Side-chain replacements in a minibinder modelled against a DUF2284 protein

The target is a DUF2284 domain-containing protein from Anaeromonas.

Target sequence: MLNNNDYISRGIEIYEIEPSEIIFDDSIRDYCKENKCGRYNKNFMCPPRIGTVEEYKEIIKSYNKGYILLIKDIINKPNINDHYNSQKKLHQIVLEVEEKLISNGYNKSLGFIAGECKLCSPCKLVEGYNECIHPNKARTSLEAVGVNVVETMKTKGIEIIFGTKNITWVGVVLMK

Starting binder sequence: NLDNLTYHEAVEAIVEYLEKKGIDASEVKKGHISALELNIILAYIEGEVNLKELAEFFKEEGLTILYDAVVKMIKEQ

Backbone model:
């Protein structure tokens, strides 16, 4: 069981979530398929290189419990690379929580990040590689597997806030 | 002031702006815009980011939903 006090000082909010509270929306995958997000077939952790929404619905359903990991950050005017510092931080925290849950006796854990995997810049898929060079650390996002993050958080009483000054990155780690 | 918006409010603000400029907002209405796209577009609308900066972000990130519209607005300046 994760202690929120261990993460507050690191700027991370933690909430419990049941797999049944995760809301899927097939239109999110359709948006990526049309390459409107710019990442379709350009990242190993994005469609079509990952499983289908239906496959992920079944995978997620097989877990017993989960944690929401939420990082709120402040956007500075137009330094786009600084926006990804907190996204990359979330990725590392997801991996850390996966390992901690296993060490605490869970049989399996599975983490989901926010935004595309940025362990490589750019992803090696774009450079003609046939497989990811970080297979144990790369993670797909909630959005890439068809989760409606805004609606899922709303069921937990968490309103994601948008604006010129704020960004919120949401990840989930499931365990069983 | 375009801060502390829900997702729906942020999308509505962007759609309203685009339609006032005569720019097709149908793709914005259809899709789920990423947090990064929402924030940078809102910053542009508030005047904190200019059109060149917005276009450069879209180009660097490979974000296409509004890139052609942004290029068109630059040419019409």
């Amino acid at each position: 069981m994760l202690n929120n006090n261990d993460y507050i000082s690191r700027g991370i909010e933690i909430y419990e979530i049941e797999p049944s509270e995760i809301i899927f929306d097939d239109s999110i995958r359709d948006y990526c398929k049309e390459n409107k997000c710019g990442r379709y077939n350009k990242n190993f952790m994005c469609p079509p290189r990952i499983g289908t929404v239906e496959e992920y619905k079944e995978i997620i359903k097989s877990y017993n419990k989960g944690y929401i990991l939420l990082i709120k950050d402040i956007i500075n005017k137009p330094n786009i690379n600084d926006h990804y510092n907190s996204q990359k931080k979330l990725h590392q925290i997801v991996l850390e929580v996966e390992e901690k849950l296993i060490s605490n006796g869970y049989n399996k854990s599975l983490g989901f990040i926010a935004g595309e995997c940025k362990l490589c810049s750019p992803c090696k898929l774009v450079e003609g590689y046939n497989e990811c060079i970080h297979p144990n650390k790369a993670r797909t996002s909630l959005e890439a597997v068809g989760v409606n993050v805004v609606e899922t958080m709303k069921t937990k009483g968490i309103e994601i806030i948008f604006g010129t000054k704020n960004i919120t990155w949401v990840g989930v780690v499931l365990m069983k | 002031n375009l801060d502390n918006l829900t997702y729906h409010e942020a999308v509505e603000a962007i759609v309203e702006y685009l339609e006032k400029k005569g720019i097709d907002a149908s793709e914005v209405k259809k899709g789920h815009i990423s947090a990064l796209e929402l924030n940078i577009i809102l910053a542009y609308i508030e005047g904190e980011v200019n059109l060149k900066e917005l276009a450069e972000f879209f180009k660097e990130e490979g974000l296409t939903i509004l890139y052609d519209a942004v290029v068109k607005m630059i040419k019409e300046q």

All structures and binding effects described here are computed, and none has been measured.

The first variant combines L2G, D3E, E27K and E60K. In the starting binder, the initial parent, loop residues Leu2 and Asp3 hydrogen-bond to target Thr164, Glu27 in helix 2 forms a salt bridge with target Lys36, and Glu60 has no stable contact. Predicted affinity is sharply down. No reliable complex emerges. Placing a lysine opposite target Lys36 could turn attraction into repulsion, but the four effects cannot be separated.

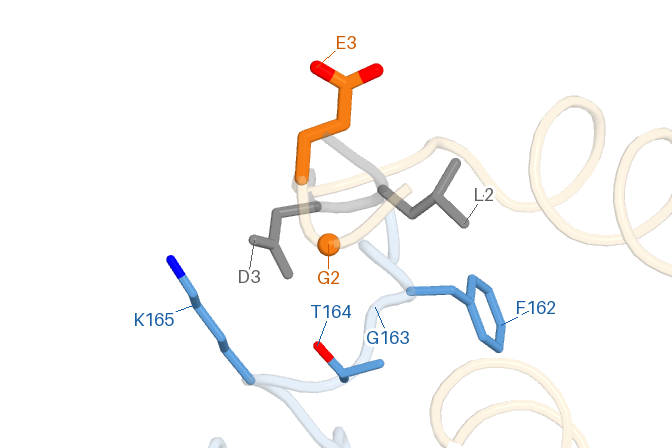
D3E and L2G near target Phe162, Gly163, Thr164 and Lys165, with old side chains gray, new ones orange and target residues blue. The close-ups each come from a single predicted structure, whose polar contacts are dashed; the text goes by what most predictions agree on, which may be fewer bonds.

The next variant carries D3N, N39D, L42V and E48G. Besides the Asp3 bonds, this involves binder Asn39, which touches target Ile75 and hydrogen-bonds to the backbone of Gly163 and Asn166; Leu42, which rests on target Gly163; and Glu48, which grazes target Lys77 and Thr164. Modelled affinity is far lower than the parent's. Again the binding mode is unresolved. Aspartate cannot donate hydrogen bonds as asparagine does, which is one possible cause among several.

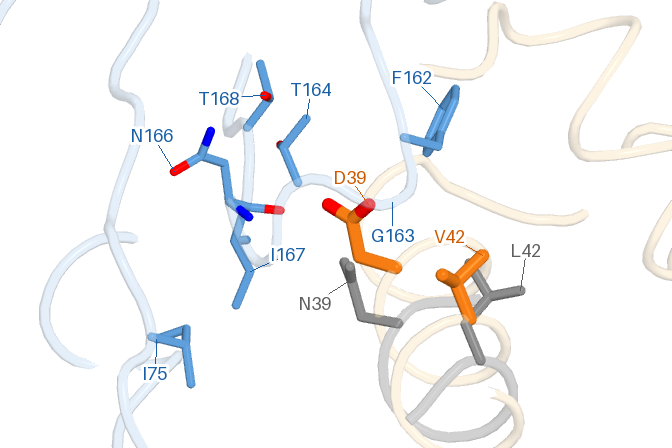
N39D and L42V near target Ile75, Gly163, Asn166 and neighbouring residues.

L42D changes only the helix 3 leucine that lies against target Gly163. Swapped into the parent, it severely impairs predicted binding. The model finds no dependable placement for the binder. Glycine offers only backbone to lie against, and a carboxylate there would probably lose water without gaining a charged partner.

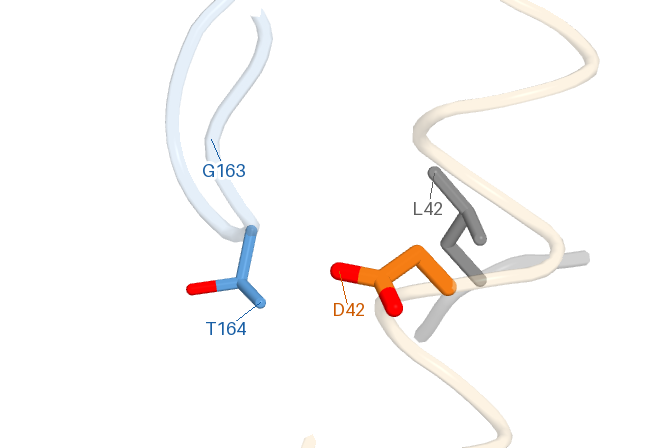
L42D beside target Gly163 and Thr164.

D3E lengthens the binder's N-terminal aspartate, which hydrogen-bonds to target Thr164, including its backbone. The replacement is predicted to enhance affinity, and the variant becomes the parent. Glu3 keeps these bonds and also lies against target Gly163 and Thr164, while binder Ile40 reaches target Ile80 and Glu48 pairs with target Lys165. The extra methylene plausibly adds contact surface without sacrificing the polar anchor.

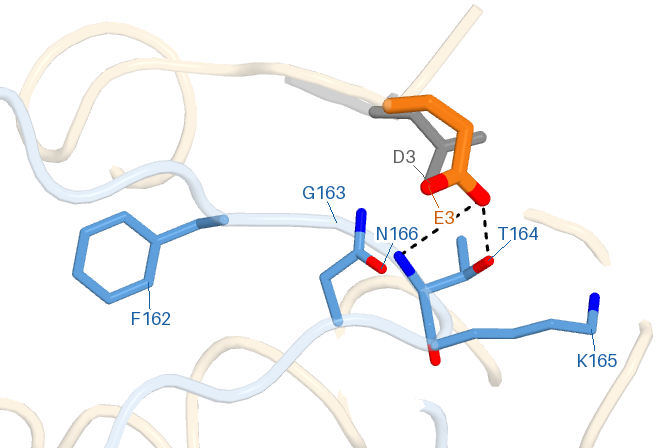
D3E beside the target segment from Phe162 to Asn166.

L38V shortens a helix 3 residue that contacts target Phe162. This variant's computed binding is on par with that of the parent, which is retained. Val38 still meets the ring, and binder Ala10 and Leu42 join it, although Leu2 and His32 lose contacts elsewhere. Either aliphatic side chain seems adequate here.

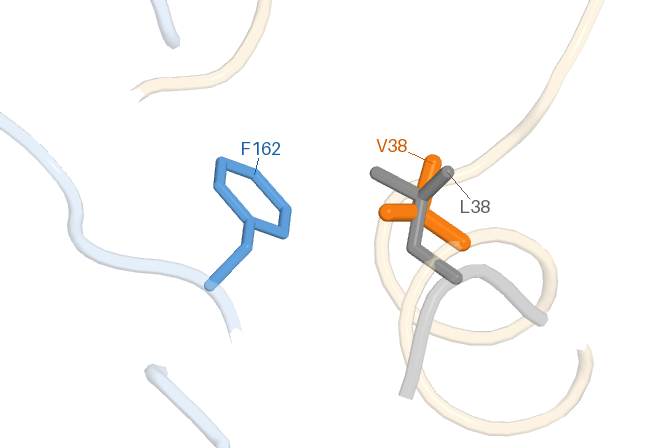
L38V beside target Phe162.

E46M replaces a helix 3 glutamate that sits against target Thr164. As a result, predicted affinity decreases, and the parent stays. Met46 touches the same threonine, and the contact with target Ile80 passes from binder Ile40 to Glu61. These small shifts do not explain the loss.

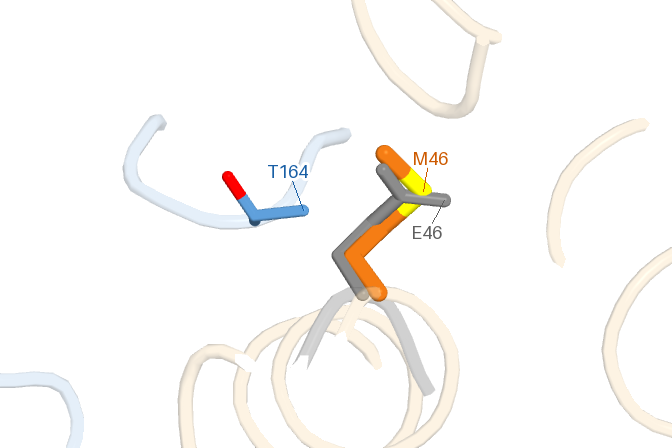
E46M beside target Thr164.

L36Q alters the helix 3 leucine nestled among target His83, Tyr84 and Ile167. Computed affinity is down, so the replacement is dropped. Gln36 touches target Trp169 instead, and binder Ile65 loses target Tyr31. A flexible amide may fill this largely aromatic site less well than leucine.

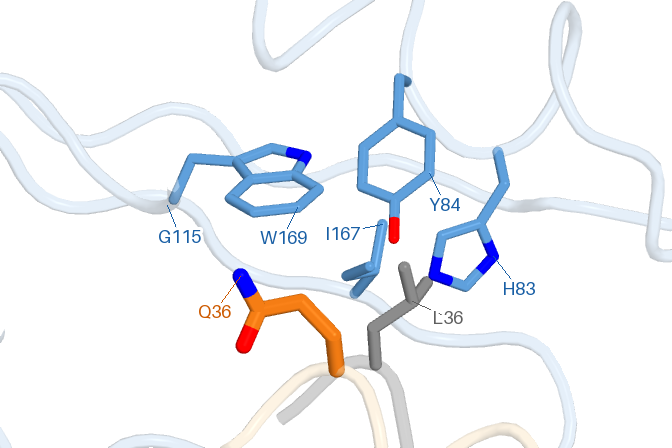
L36Q among target His83, Tyr84, Ile167 and Trp169.

A35Q enlarges the neighbouring binder alanine, which touches target Phe162. Modelled affinity is higher than the parent's, and the replacement is carried forward. Gln35 keeps that contact, extends to target Ile167 and hydrogen-bonds to the backbone of target Thr168. The likely advantage is a side chain long enough to cover nonpolar surface and still reach a polar group on the strand.

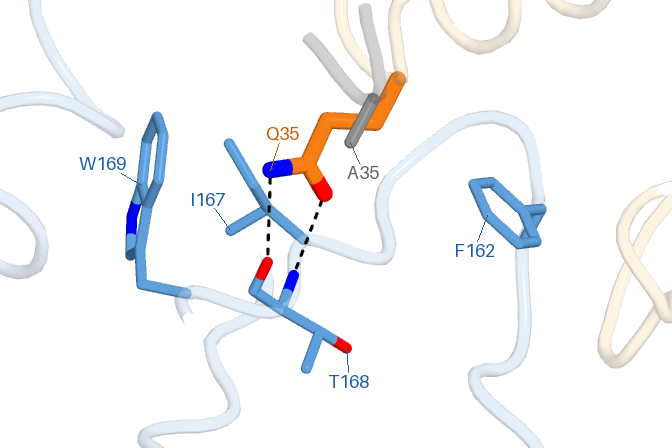
A35Q near target Phe162, Ile167, Thr168 and Trp169.

S34Q changes a binder loop serine with no persistent target contact. Introduced into the parent, it leaves predicted binding essentially unaltered and is not kept. Gln34 only brushes target Cys37, which suggests a position at the margin of the interface.

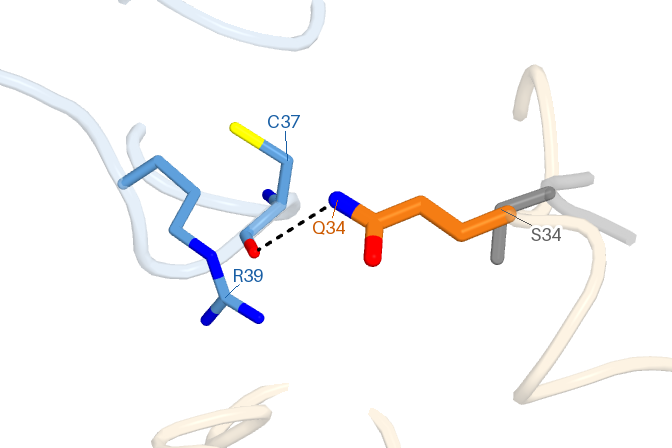
S34Q near target Cys37 and Arg39.

Another variant joins L5F, L38F, G62R and I65R. Binder Leu5 pairs its backbone with target Phe162, Leu38 contacts that residue too, Gly62 skims target Cys37 and Gly38, and Ile65 in helix 5 lies on target Tyr31. The set is predicted to be strongly affinity-reducing. It yields no trustworthy complex. Crowding around Phe162 and added positive charge near target Arg39 are both possible causes, neither tested alone.

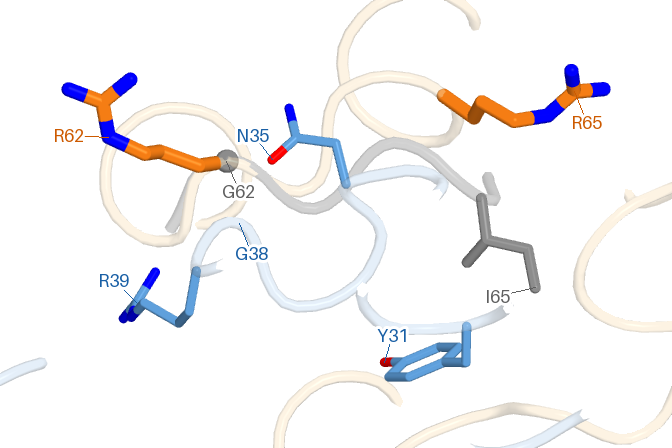
G62R and I65R near target Tyr31, Asn35, Gly38 and Arg39.

L42S revisits the binder leucine that now covers target Gly163 and Thr164. Expected binding is much weaker than that of the parent, which stands. Ser42 touches target Phe162 and Thr164, while binder Tyr7 and Gln35 both lose Phe162. Together with L42D, this suggests that the position needs nonpolar bulk to seat helix 3 against the target loop.

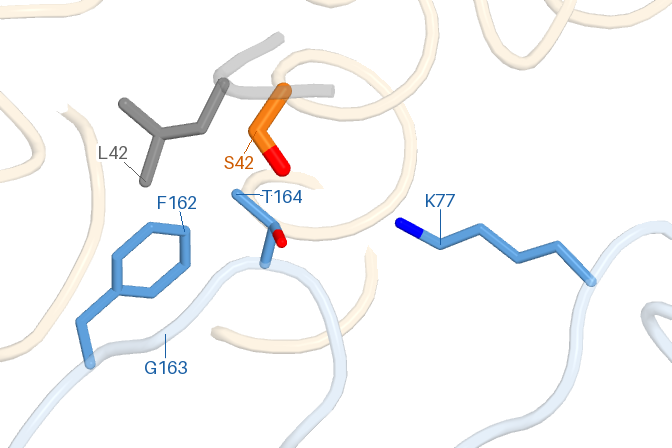
L42S near target Lys77, Phe162, Gly163 and Thr164.

L36H puts an imidazole in place of the binder leucine contacting target His83, Tyr84 and Ile167. With this change, predicted affinity falls steeply, and the parent is unchanged. Yet His36 retains all these neighbours and adds hydrogen bonds to His83 and Tyr84. The contacts do not account for the drop, though burying a polar ring may carry a cost.

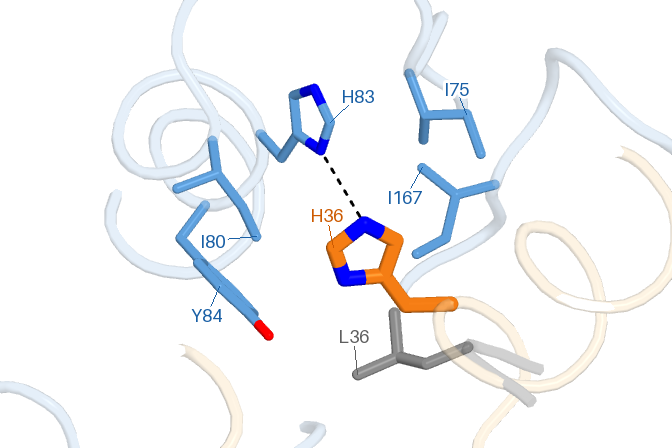
L36H among target Ile75, Ile80, His83, Tyr84 and Ile167.

E3A, L5V, Y7F and I65L are tested together. In the parent, Glu3 bonds to target Thr164, Leu5 to the backbone of target Phe162, Tyr7 in helix 1 contacts target Val150 and Phe162, and Ile65 contacts target Tyr31. Computed affinity is down, and the set is discarded. Val5 and Phe7 preserve their contacts, but Ala3 trades Thr164 for a backbone bond to target Asn166, binder Asn4 loses its bond to Phe162, and Leu65 scarcely reaches Tyr31. A loosened N-terminal attachment is a plausible but unisolated cause.

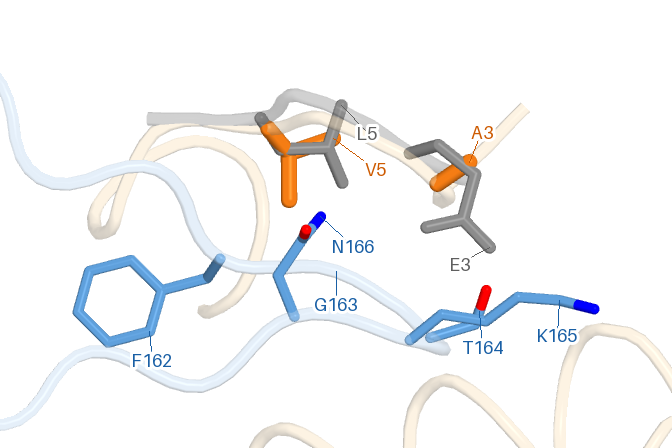
E3A and L5V along the target segment from Phe162 to Asn166.

The following variant has E3D, T6S, Q35M and L36H. Binder Glu3 holds target Thr164, Thr6 touches target Glu159, Gln35 contacts target Phe162 and Ile167 and bonds to Thr168, and Leu36 occupies the site by target His83 and Tyr84. Predicted affinity is far lower than the parent's, and nothing is retained. Asp3 lacks the bond to the Thr164 backbone, Ser6 makes only glancing contact, and Met35 moves toward target Val149, Val150 and Ile160 without bonding to Thr168. His36 bonds to His83. The set undoes both earlier gains and includes a replacement that was harmful alone, so several causes are likely.

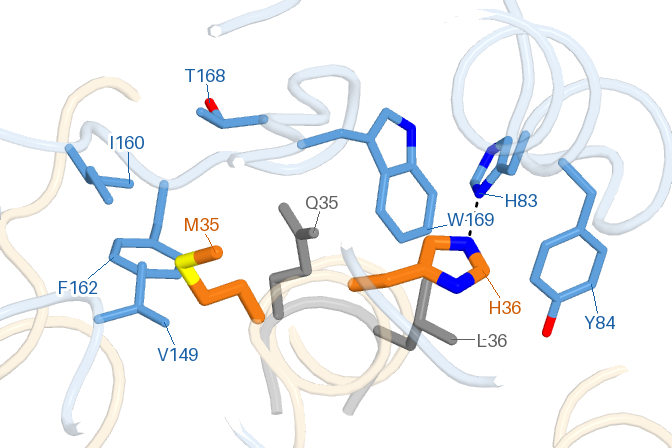
Q35M and L36H near target His83, Tyr84, Phe162, Thr168 and Trp169.

Y7R, E27M, L36H and E37Q form the next variant. Binder Tyr7 contacts target Val150 and Phe162, Glu27 pairs with target Lys36, Leu36 meets target His83, Tyr84 and Ile167, and Glu37 has no regular partner. Swapped into the parent, the set boosts predicted binding, and all four replacements are carried forward. Arg7 keeps the tyrosine's contacts, Met27 lies against target Tyr31 and Lys36, and Gln37 remains free. His36 bonds to His83 and adds Trp169 to the leucine's neighbours. Elsewhere, binder Leu5 and Ala10 gain target Phe162, while Glu61 loses its salt bridge to target Arg39. Broader nonpolar contact may outweigh the lost charge pairs, but no single replacement can be credited. Since L36H alone was strongly unfavourable, its effect may depend on its companions.

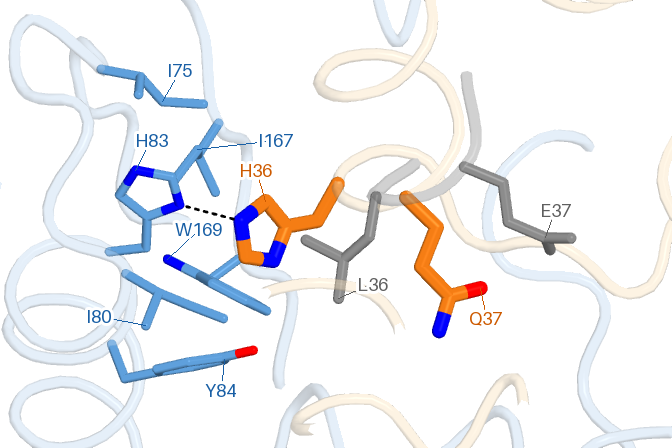
L36H and E37Q near target Ile80, His83, Tyr84, Ile167 and Trp169.

M27E, Q35P, H36E and V70A are then combined. Binder Met27 contacts target Tyr31 and Lys36, Gln35 now hydrogen-bonds to target Ile161 and Thr168, His36 bonds to target His83, and Val70 has no lasting target contact. The combination is predicted to reduce affinity greatly and is dropped. No credible complex forms. Proline cannot make glutamine's side-chain bonds, and Glu36 would bring charge into an aromatic site; either could contribute.

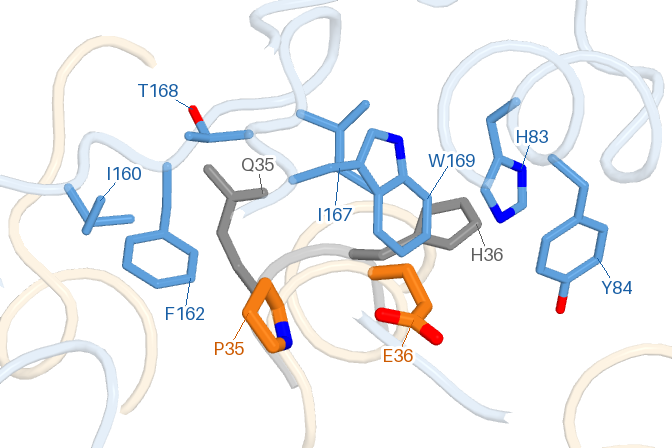
Q35P and H36E near target His83, Tyr84, Phe162, Ile167, Thr168 and Trp169.

K30N replaces a helix 2 lysine that touches target Tyr31 and sits near the similarly charged target Lys36. This variant's modelled binding matches that of the parent, which is kept. Asn30 makes no sustained contact, and binder Glu60 loses its salt bridge with target Lys118. Relief of repulsion may roughly offset the lost contacts.

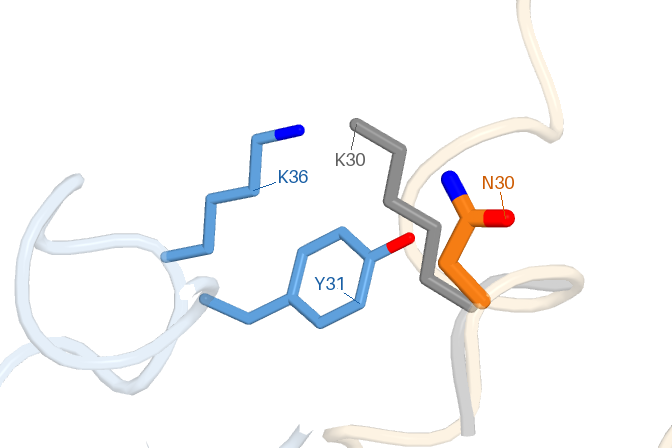
K30N near target Tyr31 and Lys36.

The best design overall carries D3E, Y7R, E27M, A35Q, L36H and E37Q. It is predicted to bind far better than the starting binder, and its interface is modelled with confidence.

Final binder sequence: NLENLTRHEAVEAIVEYLEKKGIDASMVKKGHISQHQLNIILAYIEGEVNLKELAEFFKEEGLTILYDAVVKMIKEQ

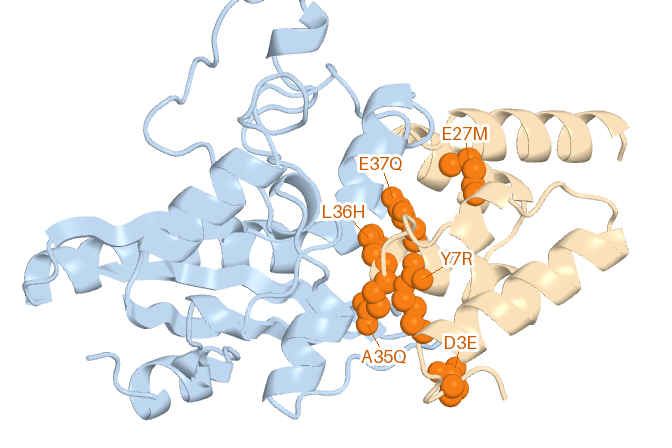
The final complex, with the target pale blue, the binder pale orange and side chains that differ from the start shown as orange spheres.

The predictions favor a binder that grips the target segment from Phe162 to Thr168. Binder positions 4 and 5 pair with the Phe162 backbone, while 5, 7, 10, 35 and 38 pack against that residue, with leucine or valine acceptable at 38. The preferred side chains are glutamate at 3 for bonding to target Thr164, glutamine at 35 for reaching target Thr168, and leucine at 42 for covering target Gly163. Binder Asn39 supplies further bonds to the target backbone, and glutamate is favored over methionine at 46.

A second patch, around target His83, Tyr84 and Ile167, accepts leucine at binder position 36, with histidine favored only alongside Arg7, Met27 and Gln37. Binder Phe57, Glu60 and Glu61 extend it over target Ile80, Tyr84 and Arg39, whereas positions 30 and 34 appear tolerant. The models argue against small polar or acidic residues at 42, against glutamine at 36, and against treating an added hydrogen bond as sufficient evidence of tighter binding.